The target was the DUF192 domain-containing protein from Phycisphaerae bacterium.

Target sequence: MYRATILVTLWLSMFLLPAGCQEPDKVQRLPTLQMQIGNKNFTLEVADTEQAQQAGLMFRDSMPADHGMIFVFDKAEVQGFWMKNTRIPLDIIYVAPDGIVVAIKPMQPFDLRSTSSDKPAQYAIELNQGAAAACGLKKGDKLTIPAPPKKGPASTQSR

Starting nanobody, numbered sequentially along the chain: QVQLQESGGGLVQAGGSLRLSCTVSGRTFGIYAIGWFRQAAGKGREFVAAMDLREGIAYHTDSVKGRFTISKDSAKNTMYLQMNSLKPEDTAVYYCAHADKDWRSLSASKFINWGQGTQVTVSS

All complex structures, and the effects on binding judged from them, were computed rather than measured.

## Candidate 1: Leu106→Pro

Leu106, in the binder's CDR3, lay against target Trp82 and formed a backbone hydrogen bond with target Gly80. With proline there, the nanobody was far less likely to bind than the starting design, by the model, and no reliable binding arrangement emerged. Proline lacks an amide hydrogen and restricts the backbone, so it probably disturbed the pairing with Gly80. The starting design remained the reference, the best design so far.

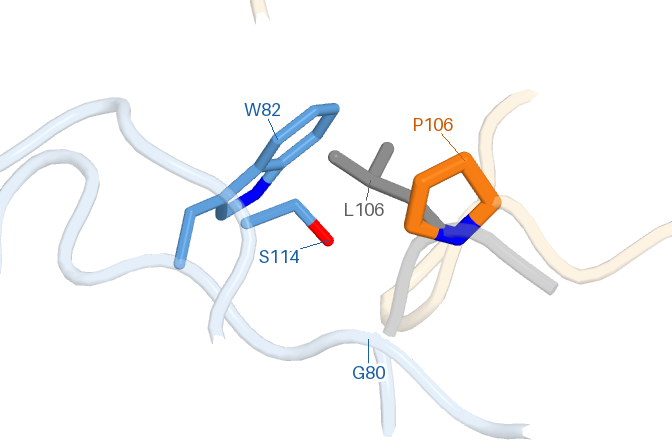
Leu106→Pro near target Gly80, Trp82 and Ser114, with the old side chain in gray, the new one in orange and target residues in blue. Only one of the repeated predictions is pictured each time, with dashes for its possible hydrogen bonds; the discussion ignores those that don't recur across predictions.

## Candidate 2: Leu106→Phe

The same leucine, beside target Gly80 and Trp82, was exchanged for an aromatic residue. This candidate came out far behind in the prediction. Phe106 preserved leucine's contacts, but binder Arg104 lost its backbone bond to target Gln53, and binder Ser105 left target Phe73. The bulky ring may have displaced the neighboring stretch of CDR3.

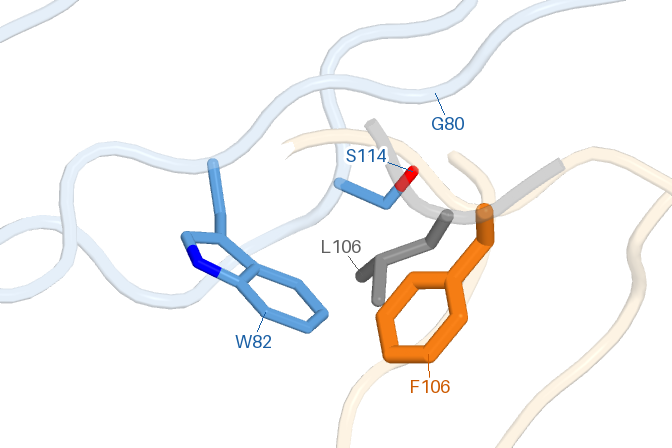
Leu106→Phe with target Gly80, Trp82 and Ser114.

## Candidate 3: Ser105→Ala

Ser105 of CDR3 rested on target Phe73 and Phe81 and hydrogen-bonded to target Gln79. By the model, the alanine version was more likely to bind, and it became the reference. Ala105 still touched both rings, while binder Ser107 took over hydrogen bonding to Gln79. A methyl group plausibly suited the aromatic surface, at little cost because a neighbor satisfied the glutamine.

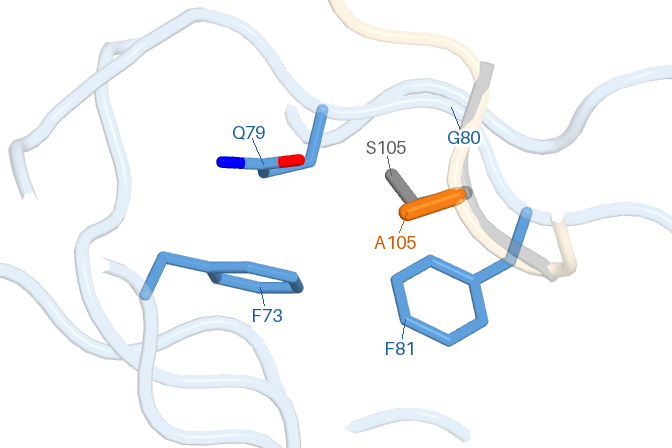
Ser105→Ala with target Phe73, Gln79, Gly80 and Phe81.

## Candidate 4: Ala33→Ser

Ala33, in CDR1, had no persistent contact with the target. The candidate came out about level in the prediction, and the reference was kept. Serine made no lasting contact either, so the added hydroxyl apparently had nothing on the target to recognize.

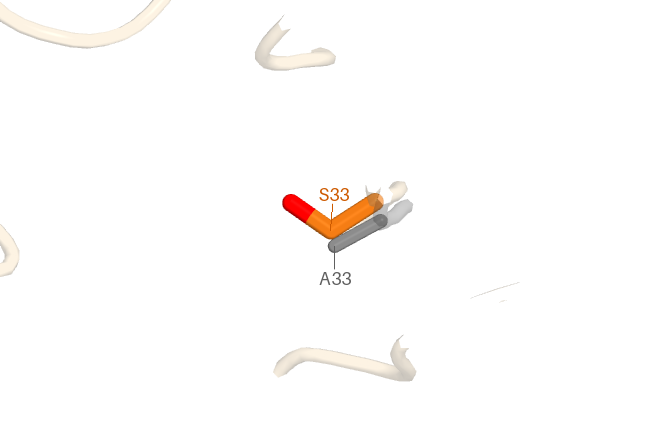
Ala33→Ser, with no target residue near enough to be drawn.

## Candidate 5: Ala105→Thr and Ser109→Trp

Within CDR3, Ala105 touched target Phe73 and Phe81, and Ser109 hydrogen-bonded to target Glu77 through both backbone and side chain. Replacing the pair left the design far less likely to bind, by the model, with no dependable pose. Branched threonine might have crowded the rings, or tryptophan might have disrupted the polar contact with Glu77. Their effects could not be separated.

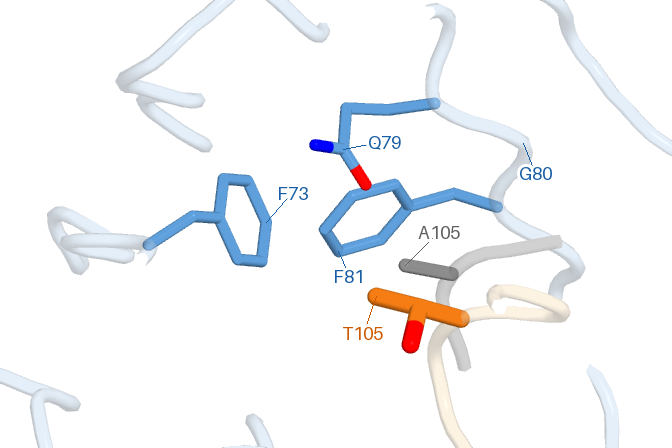
Ala105→Thr with target Phe73, Gln79, Gly80 and Phe81.

## Candidate 6: Tyr59→Phe

Tyr59, in CDR2, leaned on target Trp82 and Leu112. Removing its hydroxyl put the candidate behind in the prediction. Phenylalanine touched the same residues, so the contacts did not explain the decline, although a polar group may have been useful at this position.

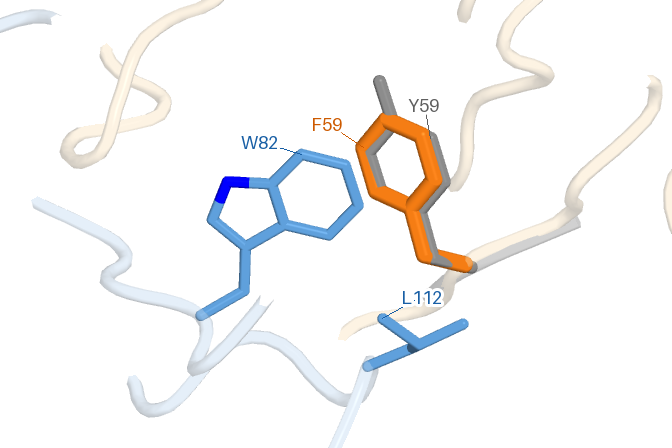
Tyr59→Phe with target Trp82 and Leu112.

## Candidate 7: Asp52→Tyr

Asp52 of CDR2 formed a salt bridge with target Lys84. The model rated the tyrosine variant less likely to bind. Tyr52 reached target Trp82 but gave up the bridge. In the binder's framework, Glu46 also lost touch with target Val78, and Asp62 with target Arg113 and Ser114. The ring probably made a poor substitute for charge pairing and may have shifted the whole nanobody.

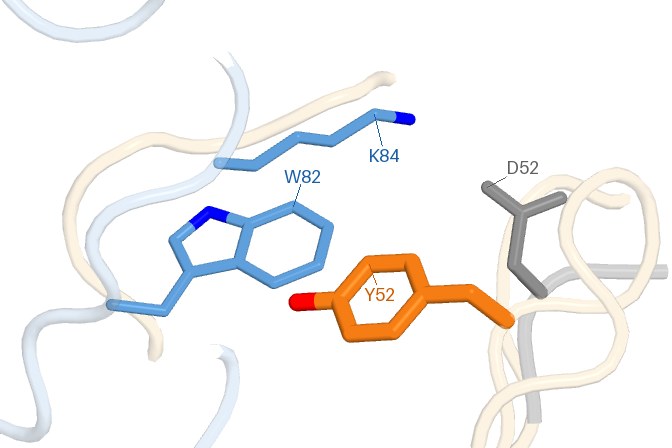
Asp52→Tyr with target Trp82 and Lys84.

## Candidate 8: Arg104→Thr

Arg104 of CDR3 lay along target Met58, Phe71 and Phe81, formed a salt bridge with target Glu126, and hydrogen-bonded to the backbones of target Gln53 and Trp82. The threonine candidate fell far behind in the prediction and could not be placed on the target with confidence. Arginine offers a long, partly nonpolar stem and a charged tip, and threonine was presumably too short to line this site or reach Glu126.

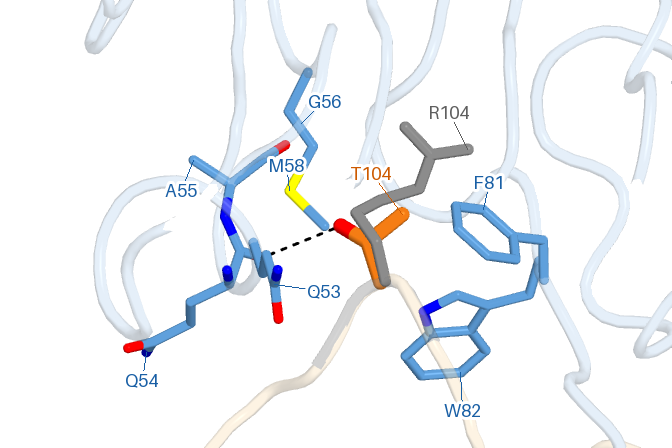
Arg104→Thr with target residues including Gln53, Met58, Phe81 and Trp82.

## Candidate 9: Tyr59→Asn

Tyr59, the CDR2 ring against target Trp82 and Leu112, was replaced by a small amide. The candidate was about as likely to bind as the reference, by the model, and was not carried forward. Asn59 still touched both residues. An aromatic ring thus seemed dispensable, and the contrast with phenylalanine suggested that some polarity mattered more.

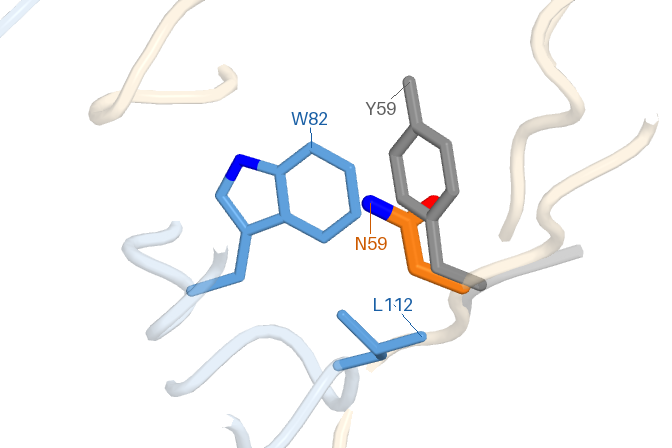
Tyr59→Asn with target Trp82 and Leu112.

## Candidate 10: Asp52→Tyr and Ser109→Arg

These replacements altered the CDR2 aspartate paired with target Lys84 and the CDR3 serine bonded to target Glu77. In the prediction the candidate came out far behind, without a credible pose. Tyr52 alone had been less damaging, which suggested that Arg109 added to the harm. Although its charge complemented Glu77, arginine may have been too long for a place where serine bonded at close range.

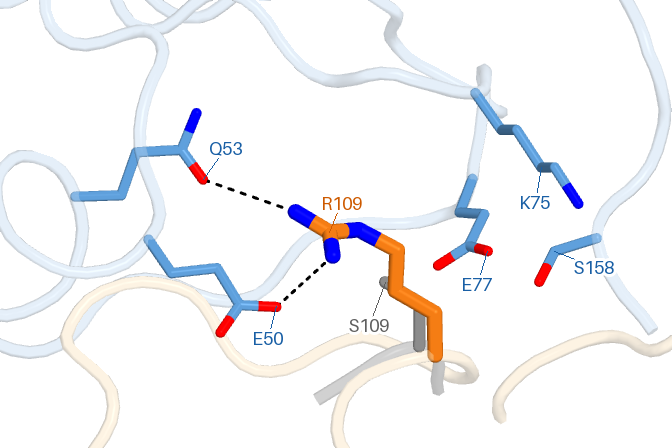
Ser109→Arg with target residues including Glu50, Gln53, Lys75 and Glu77.

## Candidate 11: Lys110→Arg

Lys110 of CDR3 hydrogen-bonded to target Gln53. Arginine, with the same charge, made the design less likely to bind, by the model. Arg110 retained that bond, but the backbone bond between binder Arg104 and Gln53 disappeared. The broader guanidinium group may have nudged the loop away from the target helix carrying Gln53.

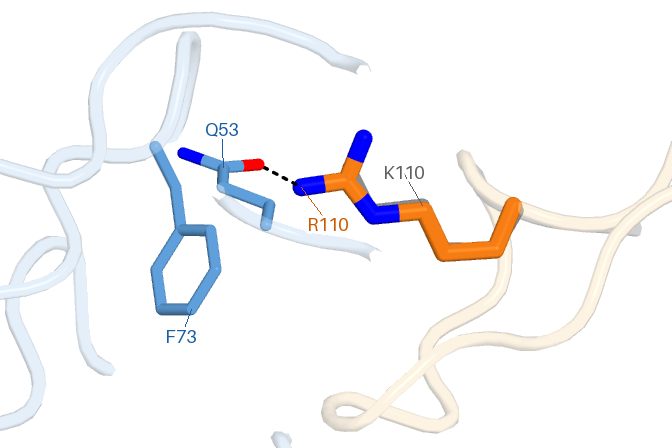
Lys110→Arg with target Gln53 and Phe73.

## Candidate 12: Trp103→Ser

Trp103 of CDR3 covered Glu50, Gln53 and Gln54 on the target helix, while its backbone bonded to target Trp82. The serine candidate came out ahead in the prediction and became the reference, now carrying Ser103 and Ala105.

Ser103 kept only the backbone bond. Binder Lys101 lost its salt bridge to target Glu50, and binder Leu106 settled against target Gly80. A design with fewer contacts could therefore be favored, perhaps because the large indole had fitted awkwardly against this polar helix face.

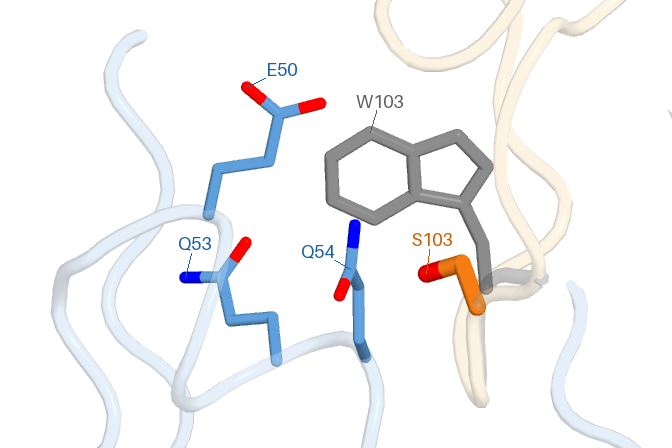
Trp103→Ser with target Glu50, Gln53 and Gln54.

## Candidate 13: Ala105→Asn and Leu106→Gln

In CDR3, Ala105 touched target Phe73 and Phe81, while Leu106 lay on target Gly80 and Trp82 and paired with the Gly80 backbone. With amides at both positions, the nanobody was more likely to bind, by the model. Both were carried forward with Ser103.

Asn105 stayed on the rings and hydrogen-bonded to target Gln79, which binder Ser107 released. Gln106 kept the backbone pairing and exchanged leucine's packing for a hydrogen bond to target Ser114. Elsewhere, binder Glu55 gained a salt bridge to target Lys84, binder Lys101 recovered its bridge to target Glu50, and binder Ser103 bonded to the backbone of target Gln53. The amides probably reached polar partners that the nonpolar side chains could not use, but neither could be credited alone.

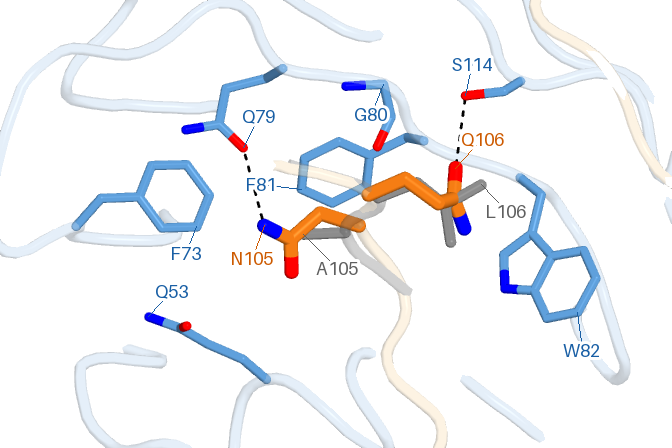
Ala105→Asn and Leu106→Gln with target residues including Phe73, Gln79, Phe81, Trp82 and Ser114.

## Candidate 14: Asn105→Arg

Asn105 sat on target Phe73 and Phe81 and bonded to target Gln79. Arginine there came out behind in the prediction. It maintained those contacts and added a salt bridge to target Glu77, and binder Arg104 and Gln106 gained some packing. However, binder Glu55, Lys101 and Ser103 lost their respective contacts with target Lys84, Gln54 and Gln53. Accommodating the long side chain seemed to cost more than the new bridge supplied.

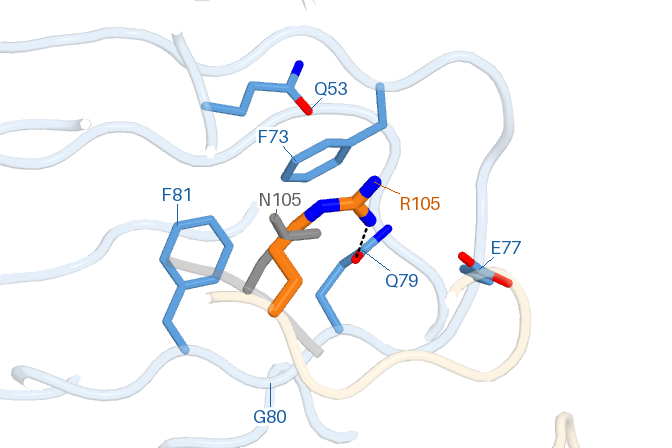
Asn105→Arg with target residues including Phe73, Glu77, Gln79 and Phe81.

## Candidate 15: Tyr59→Phe and Gln106→Ile

Tyr59 of CDR2 touched target Trp82 and Leu112, and Gln106 of CDR3 bonded to target Gly80 and Ser114. By the model, this more hydrophobic candidate was less likely to bind. Phe59 kept tyrosine's contacts, and Ile106 retained the Gly80 bond but traded Ser114 for packing on Trp82. Binder Tyr32, Lys101 and Arg104 lost contact with target Lys84, Glu50 and Ala55, respectively. Phe59 had already been unfavorable alone, so isoleucine's share remained uncertain.

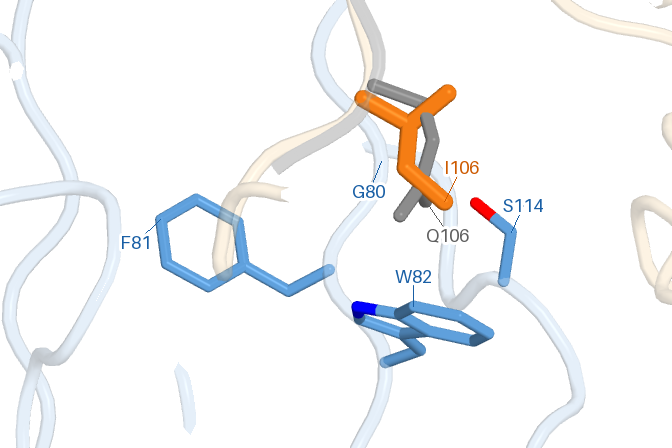
Gln106→Ile with target Gly80, Phe81, Trp82 and Ser114.

## Candidate 16: Arg104→His and Lys110→Arg

In CDR3, Arg104 stretched past target Met58, Phe71 and Phe81 to Glu126, and Lys110 bonded to target Gln53. The double replacement finished behind the reference in the prediction.

His104 kept the aromatic contacts and the bonds to target Trp82, and it touched target Gln54 and Gly56 instead of Ala55 and Met58. It met Glu126 with a hydrogen bond rather than a salt bridge. Arg110 still bonded to Gln53, but binder residues 103 and 104 no longer did. Histidine seemed to mimic arginine in part, though the decline could not be assigned to it because Arg110 had been unfavorable alone.

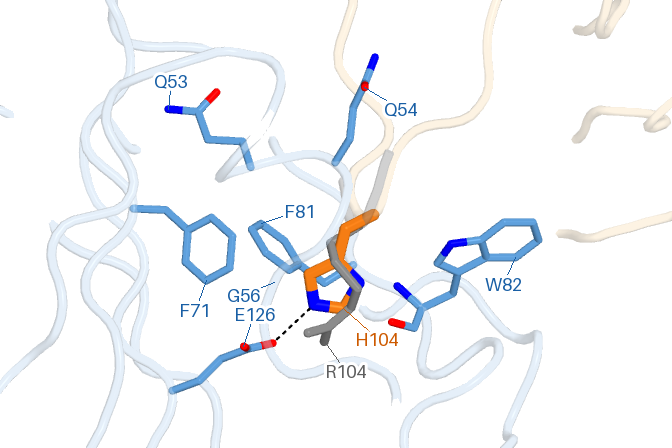
Arg104→His with target residues including Phe71, Phe81, Trp82 and Glu126.

## Candidate 17: Ser107→Tyr

Ser107 of CDR3 nestled against target Glu77 and hydrogen-bonded to it. The tyrosine candidate was far less likely to bind, by the model. Tyr107 left Glu77 and lay on target Gln79, while binder Ser103 and Arg104 shifted from target Gln53 toward Gln54. The ring probably held its hydroxyl too far out to replace serine's, and its bulk may have pushed the loop out of register.

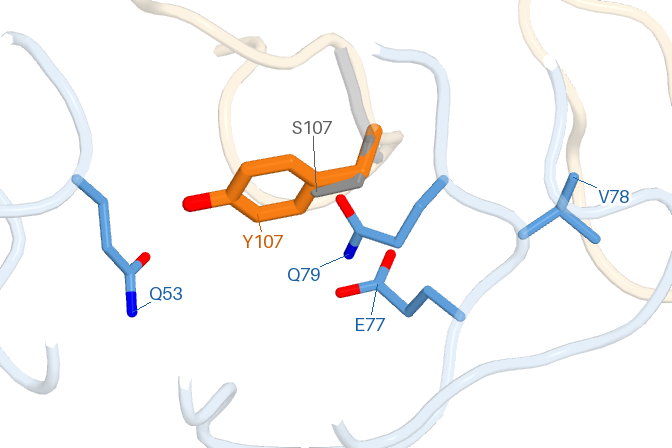
Ser107→Tyr with target Gln53, Glu77, Val78 and Gln79.

## Candidate 18: Ser103→Trp

Ser103 of CDR3 bonded to the backbone of target Gln53 and, through its own backbone, to target Trp82. Restoring the original tryptophan put the candidate far behind in the prediction. Trp103 kept the Trp82 bond and covered target Glu50 and Gln54, but the Gln53 bond was gone. Small packing gains by binder Arg104 and Gln106 did not compensate. Together with candidate 12, this suggested that a small polar residue suited the helix face better than an indole.

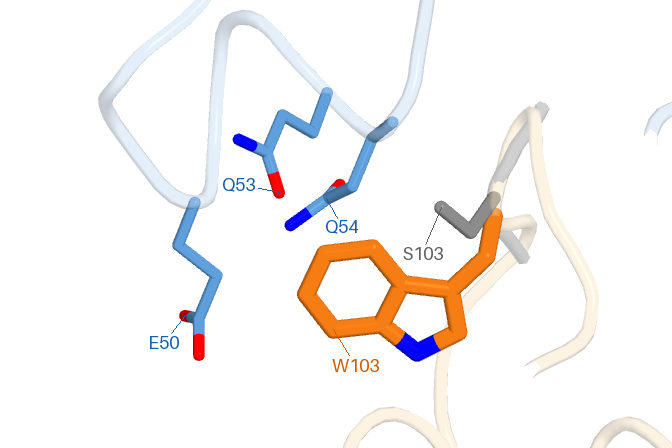
Ser103→Trp with target Glu50, Gln53 and Gln54.

## The final design

Candidate 13 was the best overall, differing from the start by Trp103→Ser, Ser105→Asn and Leu106→Gln. It came out far ahead of the starting design in the prediction, and its interface was modelled with confidence.

Final sequence: QVQLQESGGGLVQAGGSLRLSCTVSGRTFGIYAIGWFRQAAGKGREFVAAMDLREGIAYHTDSVKGRFTISKDSAKNTMYLQMNSLKPEDTAVYYCAHADKDSRNQSASKFINWGQGTQVTVSS

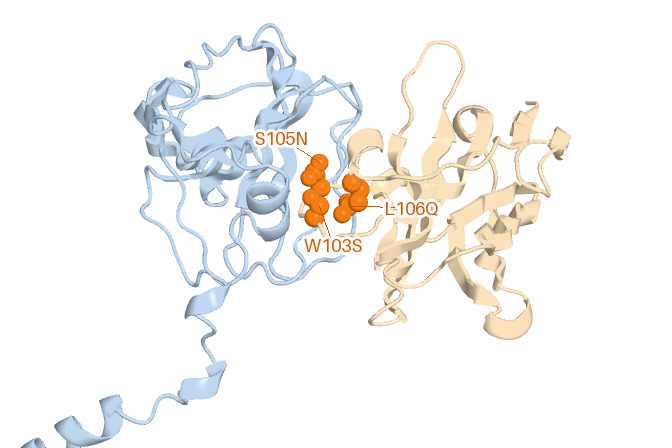
The final complex, with the target in pale blue, the binder in pale orange and the side chains that differ from the start as orange spheres.

The predictions favored an interface carried by CDR3, its backbone paired with target Gln53, Gly80 and Trp82. At its center they favored Arg104, long enough to pass target Phe71 and Phe81 and pair its charge with Glu126. Around it they preferred modest polar side chains: serine at 103 against the helix, asparagine at 105 with glutamine at 106 to reach target Gln79 and Ser114, and serines at 107 and 109 for target Glu77. Lysine was preferred to arginine at 110.

Outside CDR3, the predictions favored Asp52 facing target Lys84, which binder Tyr32, Glu55 and Asp102 also engaged, and tyrosine or asparagine over phenylalanine at 59. They argued against proline at 106, a short side chain at 104, and bulky residues at 103, 105, 106, 107 and probably 109. Extra packing or an extra salt bridge brought no predicted benefit when it came at the expense of CDR3's hydrogen bonds to the backbone of target Gln53.